Researcher: An arginine reaches out from a strand in the middle of this site, with hydrophobic patches and acidic side chains around it. The target is an archaeal AbiEii toxin, a nucleotidyl transferase from a type IV toxin-antitoxin system, and the design is an 81-residue minibinder.

The target sequence: MIPQIVENKIVFNKERNALDNFVISFTEILDSLKIDYVIVSGYVAIIFGRSRATEDIDVLIEPISKEKFSKLYSTLIARNYWIINATTEKDAFEILEDKLSIRIADNKKVIPNLEVKFVKDEIDRYSLDKKIRVEIGDKTLFISPLEMQIAYKLYLSGEKDIEDAYFLFSLFKNSLNKEELKTIIKTLKVEDPAKKYLRELYGN

The starting binder: SLKEIPFNDLKIKDRVRAFNELFEIPKKEIKELVKKLGLGEEKYKELMEEVVNTQLAQPGKSFEEHLEDLREFLKEVEKKF

Predicted complex (target, then binder):
Amino acid sequence: MIPQIVENKIVFNKERNALDNFVISFTEILDSLKIDYVIVSGYVAIIFGRSRATEDIDVLIEPISKEKFSKLYSTLIARNYWIINATTEKDAFEILEDKLSIRIADNKKVIPNLEVKFVKDEIDRYSLDKKIRVEIGDKTLFISPLEMQIAYKLYLSGEKDIEDAYFLFSLFKNSLNKEELKTIIKTLKVEDPAKKYLRELYGN
Amino acid sequence: SLKEIPFNDLKIKDRVRAFNELFEIPKKEIKELVKKLGLGEEKYKELMEEVVNTQLAQPGKSFEEHLEDLREFLKEVEKKF
């Protein structure tokens, strides 16, 4: 089944792999604690079938209180996660407050890991506020709007980023909001790479 | 320079930034080595775990000392295969 965006939701058939289950296990903890989140960057392409590996899954969360973070931290430890780059709860919260990422993995593992940080700028805020529900069987994830991900990957301009942008555009071209995509492309000042790599958006 | 200061002597912001850079170097170099030797994804993950856990067990070393240890480790891996 070809995935489509309908009413801010994507439903498609996918056999969940180990990476998907790793991500879902973490986001279910966030849901249980009512922590608003959005997945961005590389995993957004991979979940829809982009044929490449990733070591990190980028997750943005709403800024939360020290008390709510303490509950998250305790839950992670109880469920046998660890924070690779912080040894104490205090340090982990300080890293987040400094707008840096903490890296969360299954205990003693390094890959895959969730690279988690607080929403910082207007792009992060847009992604969180406009997040899209993705339903994979009986499970749900929230991802950044594909229009933002496509445009932002062109802005990053790495080889993998451009390939991801083309992949997502091609897969969803019949259901994307093309006017919104063009607006974001202008805002990020990536019209030239968009005309080069996403030619069909501009009538070619 | 901050890259010569032991990790346990760095302030939290400097430690996180140094760790992030040190994390990315092994990812690139181990991935390239695994590809060169025809090894698979599981070996890549094993080598990353070994490198990172060894580094975390030695917080008295600096970024430069960890980088030297990484380069020696990769030479030993290459000899093995």
């Amino acid at each position: 089944m070809i995935p489509q965006i309908v009413e801010n939701k994507i439903v498609f058939n996918k056999e969940r792999n180990a990476l998907d289950n790793f991500v879902i296990s973490f986001t279910e903890i966030l849901d249980s604690l009512k922590i608003d989140y959005v997945i961005v960057s590389g995993y957004v392409a991979i979940i829809f079938g982009r044929s490449r590996a990733t070591e990190d899954i980028d997750v943005l969360i709403e800024p939360i209180s020290k008390e709510k973070f303490s509950k998250l931290y305790s839950t992670l430890i109880a469920r046998n996660y660890w924070i690779i780059n912080a040894t104490t709860e205090k340090d982990a919260f300080e890293i987040l407050e400094d707008k840096l990422s903490i890296r969360i993995a299954d205990n003693k593992k390094v890959i895959p890991n969730l690279e988690v940080k607080f929403v910082k700028d207007e792009i992060d805020r847009y992604s969180l506020d406009k997040k899209i529900r993705v339903e994979i069987g009986d499970k749900t994830l929230f991802i950044s709007p594909l229009e933002m991900q496509i445009a932002y990957k062109l802005y990053l301009s790495g080889e993998k980023d451009i390939e991801d942008a083309y992949f997502l555009f091609s897969l969803f071209k019949n259901s994307l909001n093309k006017e919104e995509l063009k607006t974001i492309i202008k805002t990020l000042k990536v019209e030239d790479p968009a005309k080069k790599y996403l030619r069909e958006l501009y009538g070619n | 320079s901050l890259k010569e200061i032991p990790f346990n002597d760095l302030k939290i912001k400097d430690r996180v930034r140094a760790f992030n850079e040190l994390f990315e170097i092994p990812k690139k170099e181990i991935k390239e080595l695994v590809k060169k030797l025809g090894l698979g994804e599981e070996k890549y993950k094993e080598l990353m775990e070994e490198v990172v856990n060894t580094q975390l067990a030695q917080p008295g070393k600096s970024f430069e000392e960890h980088l030297e240890d990484l380069r020696e480790f990769l030479k030993e891996v290459e000899k093995k295969f």

How do they meet?

Modeller: The binder's first helix runs from the target's Ile95 past that arginine, Arg103, to Glu55. Its second helix covers the target's Val110 and Ile111 loop and reaches Trp82. All structures and outcomes here are computed predictions, not measurements, and real binding may differ. The starting design is the baseline until a variant improves on it.

Researcher: What happens with leucine in place of Phe23, serine in place of Lys31 and isoleucine in place of Leu56?

Modeller: Predicted binding is far weaker. Phe23 rests against the target's Arg103 and Val110, which the smaller leucine only grazes. Serine loses the salt bridge to target Glu55, isoleucine leaves target Trp82, and the binder shifts position. With three contacts weakened together, no single substitution can take the blame.

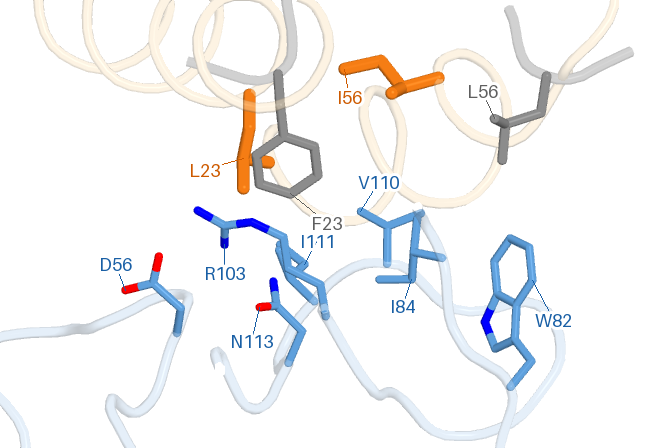
Leucine in place of Phe23 and isoleucine in place of Leu56, old side chains gray and new orange, with target residues including Trp82, Arg103 and Val110 in blue. Here and below, any dashes link polar atoms that lie close in one sampled model; the text goes by what most predictions agree on, which may be fewer bonds.

Researcher: And phenylalanine in place of Ile12, with glutamate in place of both Tyr44 and Leu56?

Modeller: This variant is far less likely to bind, by the model, and has no reliable placement. In the baseline, Ile12 lies against the target's helix, Tyr44 against its Glu55 and Ile111, and Leu56 against its Trp82. Glutamate at 44 could repel Glu55, where tyrosine offers a hydrogen bond.

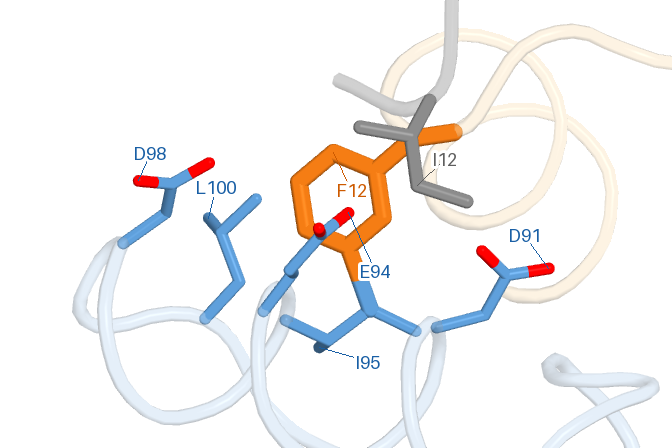
Phenylalanine in place of Ile12, with target Asp91, Glu94 and Ile95.

Researcher: What about leucine in place of Arg15, aspartate in place of Glu24 and alanine in place of Lys31?

Modeller: It is predicted to bind far worse. Baseline Glu24 and Lys31 pair with target Arg103 and Glu55, while Arg15 brushes target Asp91. The new contacts are uncertain, but removing two positive charges near acidic residues plausibly hurts.

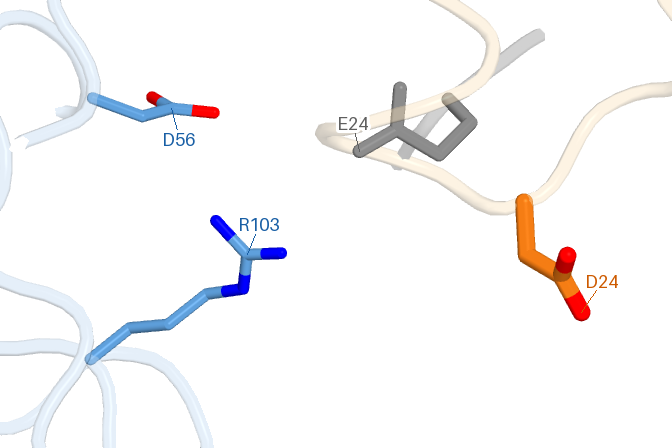
Aspartate in place of Glu24, with target Asp56 and Arg103.

Researcher: Methionine in place of Phe23, and glutamate in place of both Lys28 and Tyr44?

Modeller: That is expected to be a far weaker binder, with no dependable bound structure. Lys28 has no steady partner on the target, so the likelier costs are the two lost interface rings and the added negative charge near target Glu55.

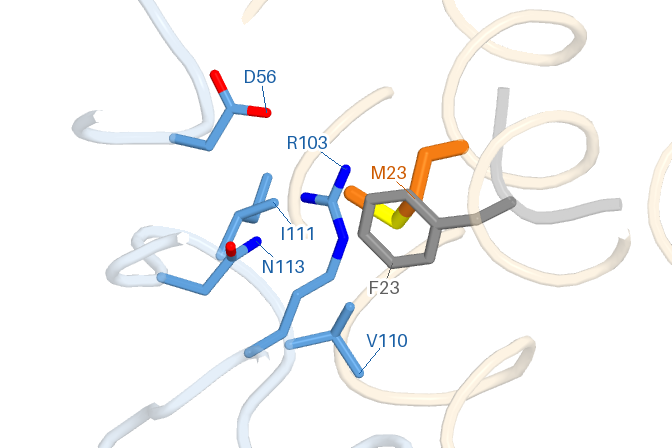
Methionine in place of Phe23, with target Arg103, Val110 and Ile111.

Researcher: How do arginine in place of Lys27 and tryptophan in place of Met48 fare?

Modeller: Predicted binding is much weaker. The salt bridge from position 27 moves from target Asp56 to Glu55, and tryptophan touches target Val110 as well as methionine's partner, Ile111. Elsewhere, binder Glu24 loses its bridge to target Arg103. The bulkier side chains may disturb the neighbouring fit despite making contacts themselves.

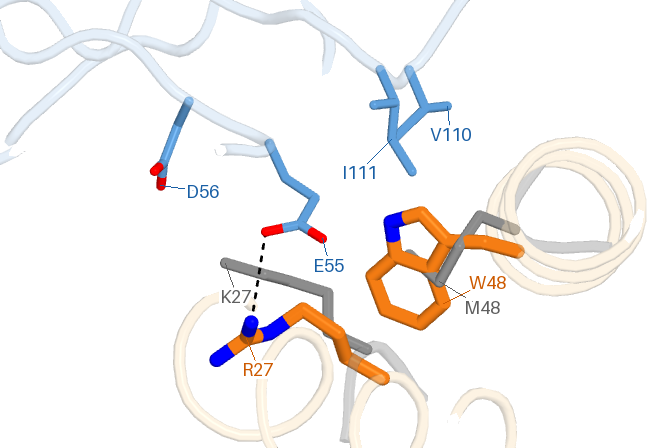
Arginine in place of Lys27 and tryptophan in place of Met48, with target Glu55, Asp56, Val110 and Ile111.

Researcher: What of glutamine in place of Met48, alanine in place of Val52 and lysine in place of Leu56?

Modeller: By the model, binding is far less likely, and the binder's position is unresolved. The original residues form a hydrophobic stripe along the second helix, meeting target Ile111, Val110 and Trp82 respectively. Making that stripe smaller and more polar probably weakens its hold.

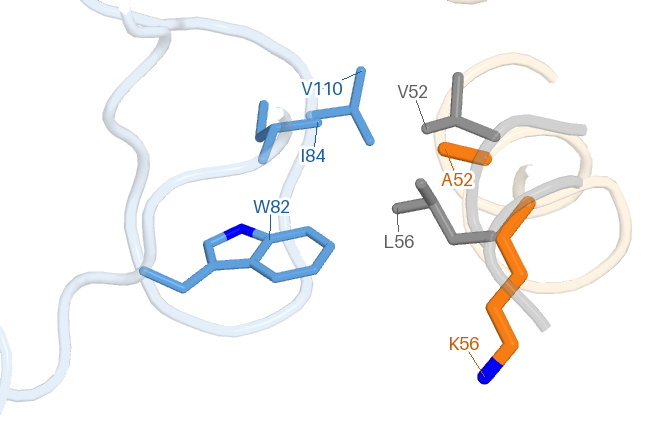
Lysine in place of Leu56 and alanine in place of Val52, overlaid on the baseline pose, with target Trp82, Ile84 and Val110.

Researcher: And tyrosine in place of Phe19 with glutamine in place of Glu24?

Modeller: The pair is predicted to bind much worse. Tyrosine keeps phenylalanine's contacts with target Ile84 and Asn85, but neutral glutamine gives up the salt bridge to target Arg103. Target Glu55 gains a bridge to binder Lys27 and loses its hydrogen bond to binder Tyr44. Either the lost charge or the added hydroxyl could be responsible.

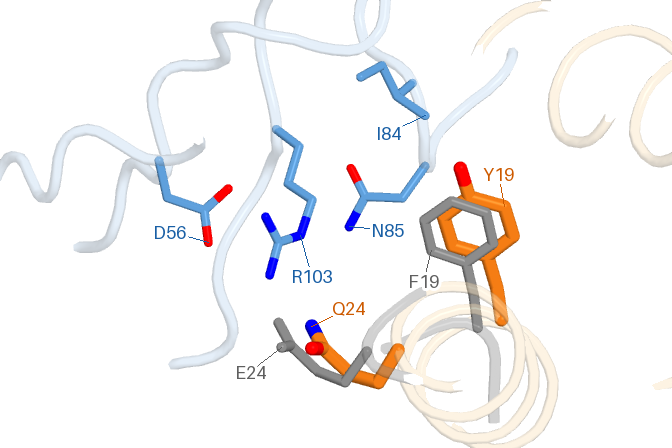
Tyrosine in place of Phe19 and glutamine in place of Glu24, with target Ile84, Asn85 and Arg103.

Researcher: Proline in place of Val16, isoleucine in place of Phe23 and alanine in place of Leu56?

Modeller: Predicted binding is far weaker, with no trustworthy arrangement of the complex. Val16 sits against target Ile95 and Leu100, and proline, lacking a backbone amide hydrogen, may distort the first helix there. The other substitutions shrink side chains facing target Arg103 and Trp82.

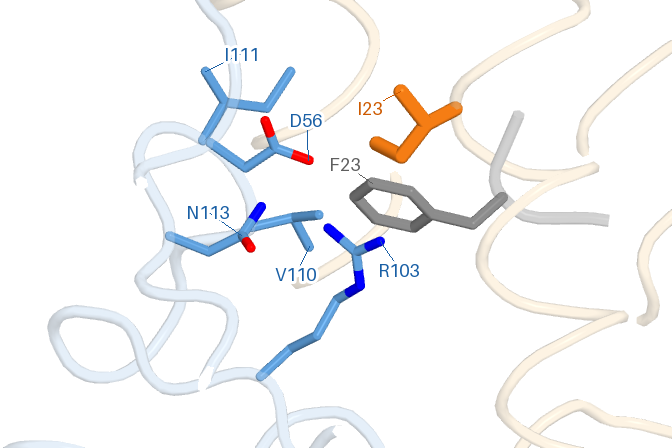
Isoleucine in place of Phe23, with target Arg103, Val110 and Ile111.

Researcher: What follows from leucine in place of Phe19, alanine in place of Phe23 and proline in place of Glu49?

Modeller: A much weaker binder is expected, and its contacts cannot be assigned. The rings covering target Ile84, Asn85, Arg103 and Val110 are gone. Proline also removes the charge that pairs with target Lys109 and may bend the second helix.

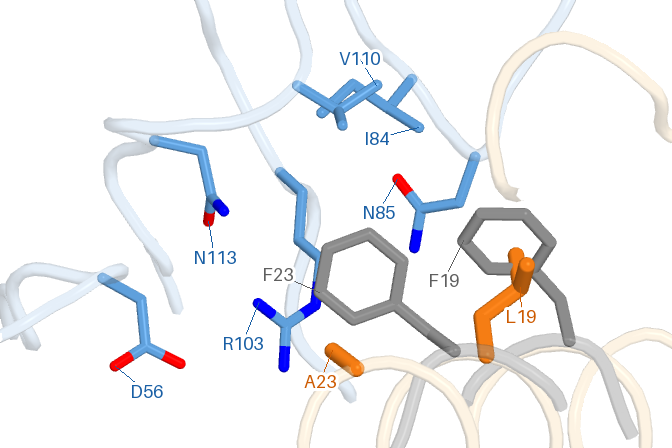
Leucine in place of Phe19 and alanine in place of Phe23, with target Ile84, Asn85, Arg103 and Val110.

Researcher: How about phenylalanine in place of both Ile12 and Arg15, plus leucine in place of Asn20?

Modeller: The model makes this far less likely to bind and cannot place it reliably. Leucine cannot reproduce Asn20's hydrogen bond to target Arg103, and two new rings may crowd the area around target Asp91.

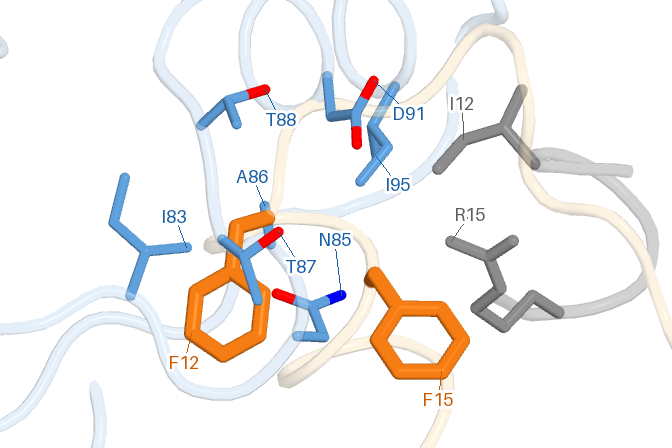
Phenylalanine in place of Ile12 and Arg15, overlaid on the baseline pose, with target Asn85, Asp91 and Ile95.

Researcher: Isoleucine in place of Phe19 and histidine in place of Lys27?

Modeller: This is predicted to bind far worse. Isoleucine touches target Asn85 but no longer Ile84. Histidine hydrogen-bonds to target Glu55 without keeping lysine's bridge to Asp56, and binder Glu49 parts from target Lys109. Both replacements may simply lack the reach of the originals.

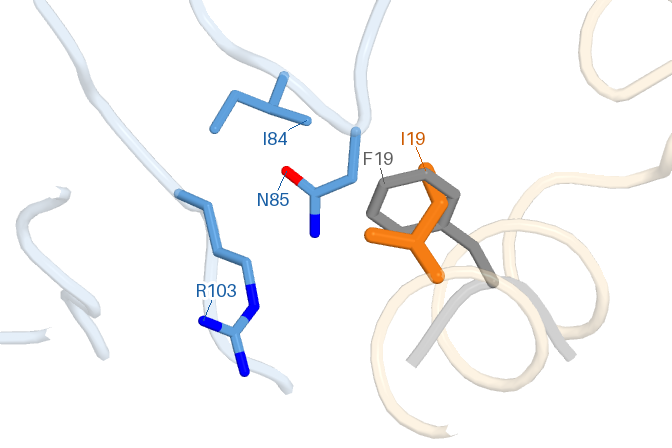
Isoleucine in place of Phe19, with target Ile84, Asn85 and Arg103.

Researcher: What about glutamate in place of Lys31, glutamine in place of Lys45 and isoleucine in place of Leu56?

Modeller: Predicted binding is weaker, so the starting design remains the baseline. Glutamine hydrogen-bonds to the backbone of target Ile111, which lysine leans on, and isoleucine meets target Ile84 as well as Trp82. Those gains seem outweighed by two lost salt bridges, from binder position 31 to target Glu55 and from binder Glu49 to target Lys109.

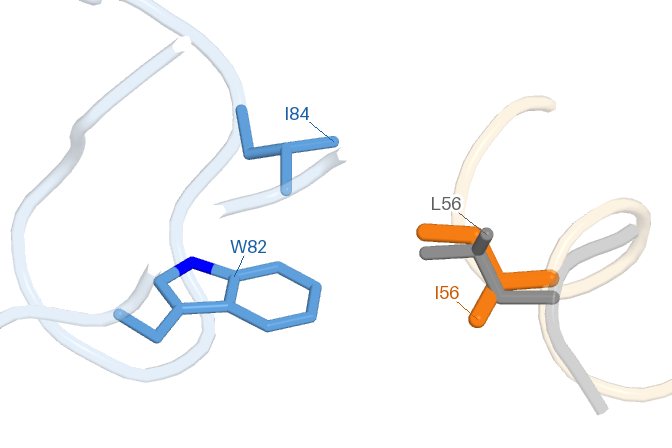
Isoleucine in place of Leu56, with target Trp82 and Ile84.

Researcher: And aspartate in place of Asn20 with glutamate in place of Ala57?

Modeller: This variant is predicted to bind better and becomes the baseline. Aspartate is about the size of asparagine, but its charge turns the hydrogen bond with target Arg103 into a salt bridge, despite target Glu115 nearby. Binder Glu24 gives up its own bridge to that arginine, while binder Arg15 gains one to target Asp91. Position 57 makes no lasting contact either way, so aspartate is the likelier cause, though no variant isolates it.

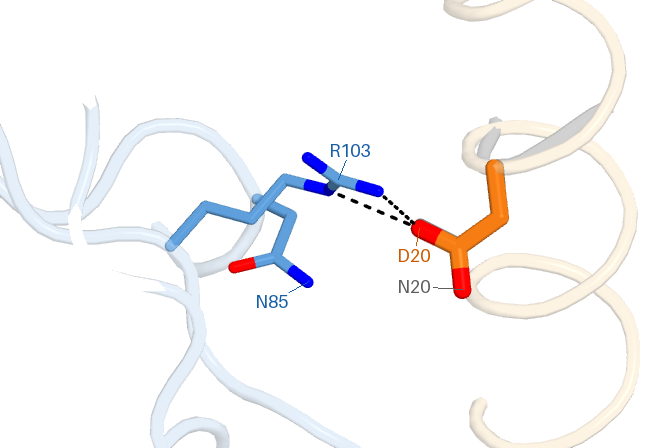
Aspartate in place of Asn20, with target Asn85 and Arg103.

Researcher: Lysine in place of Arg17, leucine in place of Ala18 and histidine in place of Asn53?

Modeller: It is expected to be a stronger binder, and all three carry forward. Histidine keeps asparagine's hydrogen bond to the backbone of target Lys108 and adds packing against that residue and target Trp82. Lysine settles against target Leu100, which arginine only skims, while position 18 stays off the interface. A ring that adds packing while preserving a polar bond could explain the gain, though the credit may be shared.

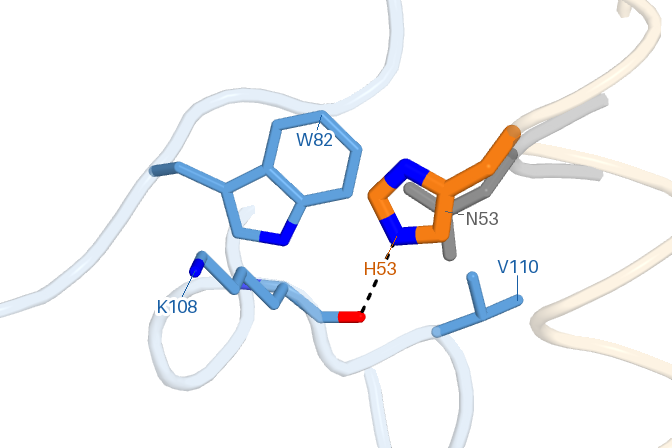
Histidine in place of Asn53, with target Trp82, Lys108 and Val110.

Researcher: What happens with glutamine in place of Pro26, valine in place of Leu56 and glutamate in place of Gly60?

Modeller: Predicted binding is stronger, making this the baseline. The contacts do not readily explain it. Valine touches target Trp82 less than leucine does, and binder Lys17 eases off target Leu100, although binder Met48 gains target Val110. Neither position 26 nor loop position 60 steadily meets the target. Removing proline may stabilize the first helix.

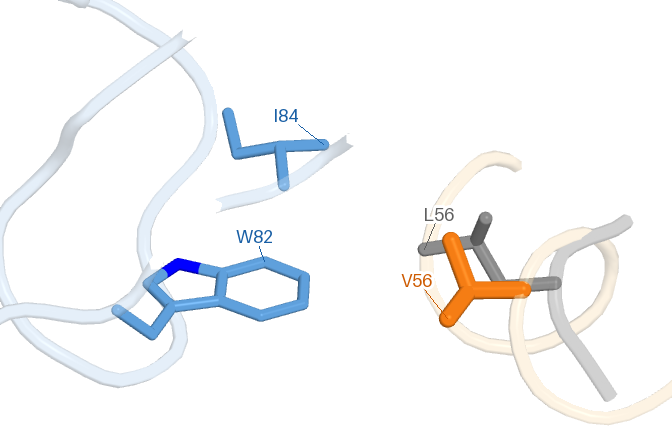
Valine in place of Leu56, with target Trp82 and Ile84.

Researcher: How do leucine in place of Lys17 and isoleucine in place of His53 fare?

Modeller: Predicted binding is about the same, and neither is kept. Leucine, like lysine, scarcely reaches target Leu100. Isoleucine still lies against target Trp82 and Lys108 but loses the backbone hydrogen bond, while binder Val56 gains contact with Trp82. Packing may be enough here.

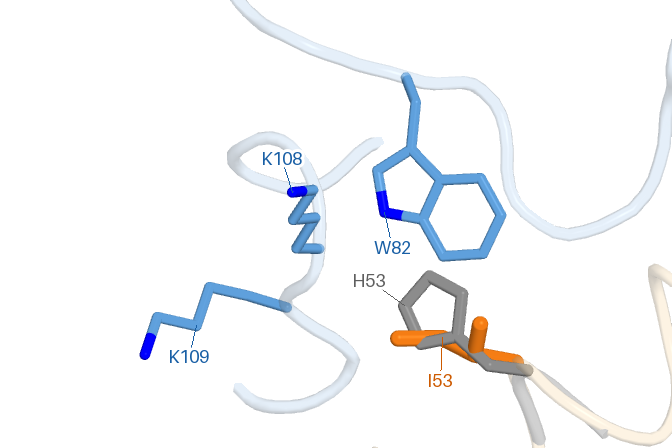
Isoleucine in place of His53, with target Trp82, Lys108 and Lys109.

Researcher: Leucine in place of Phe19 and alanine in place of Val52?

Modeller: That is far less likely to bind, by the model, so the baseline stands. Leucine keeps target Asn85 but loses Ile84, just as isoleucine does at this position. Alanine still touches target Val110, though binder Glu49 no longer does. Both smaller side chains probably bury less hydrophobic surface.

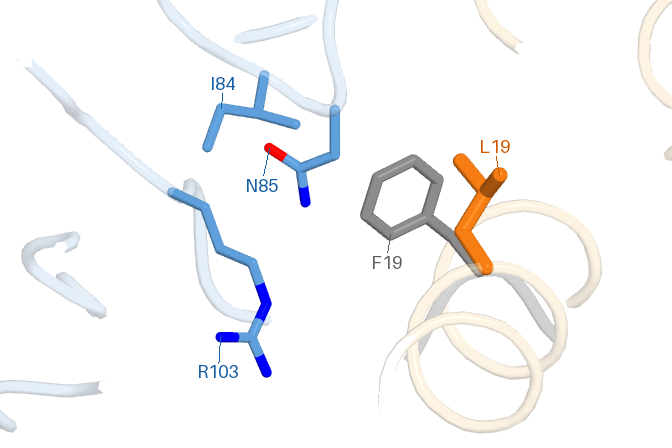
Leucine in place of Phe19, with target Ile84, Asn85 and Arg103.

Researcher: And phenylalanine in place of Ile12, leucine in place of Phe23 and proline in place of Glu49?

Modeller: The variant is predicted to bind much worse and is not kept. Position 12 retains target Asp91, Glu94 and Ile95, but leucine holds only target Arg103, losing Val110. Proline cannot form the salt bridge to target Lys109, and binder His53 loses its hydrogen bond to target Lys108, perhaps through distortion of the second helix.

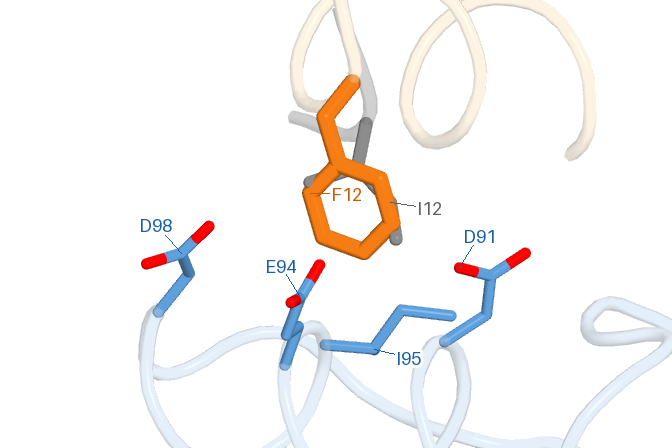
Phenylalanine in place of Ile12, with target Asp91, Glu94, Ile95 and Asp98.

Researcher: Which design comes out best overall?

Modeller: The one carrying Lys17, Leu18, Asp20, Gln26, His53, Val56, Glu57 and Glu60. It is predicted to bind far better than the start, with a confidently modelled interface.

Its sequence: SLKEIPFNDLKIKDRVKLFDELFEIQKKEIKELVKKLGLGEEKYKELMEEVVHTQVEQPEKSFEEHLEDLREFLKEVEKKF

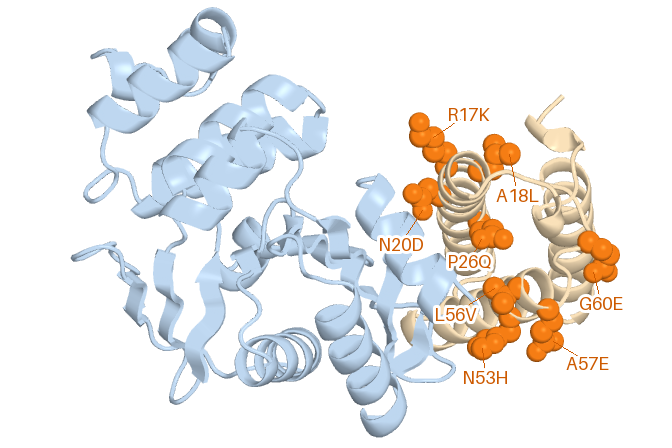
The whole final complex, target pale blue and binder pale orange, with side chains that differ from the start as orange spheres.

Researcher: What does this target want from a binder?

Modeller: The predictions favor a hydrophobic core bordered by matched charges, though substitutions come in groups, so individual preferences are inferred. On the first helix, that means Ile12 and Val16 against target Ile95, and phenylalanines at 19 and 23 reaching target Ile84 and Val110. Target Arg103 appears to suit an aspartate at binder position 20. The target's acidic Asp91, Asp56 and Glu55 take positive partners in binder Arg15, Lys27 and Lys31.

On the second helix, they favor Tyr44 hydrogen-bonding to target Glu55, Met48 and Val52 covering the target's Val110 and Ile111 loop, and Glu49 pairing with target Lys109. Either histidine or isoleucine at 53 can pack against target Trp82.

They argue against replacing either central phenylalanine, putting proline in the contact helices, making the hydrophobic stripe polar, and removing a salt bridge without supplying another to the same target residue.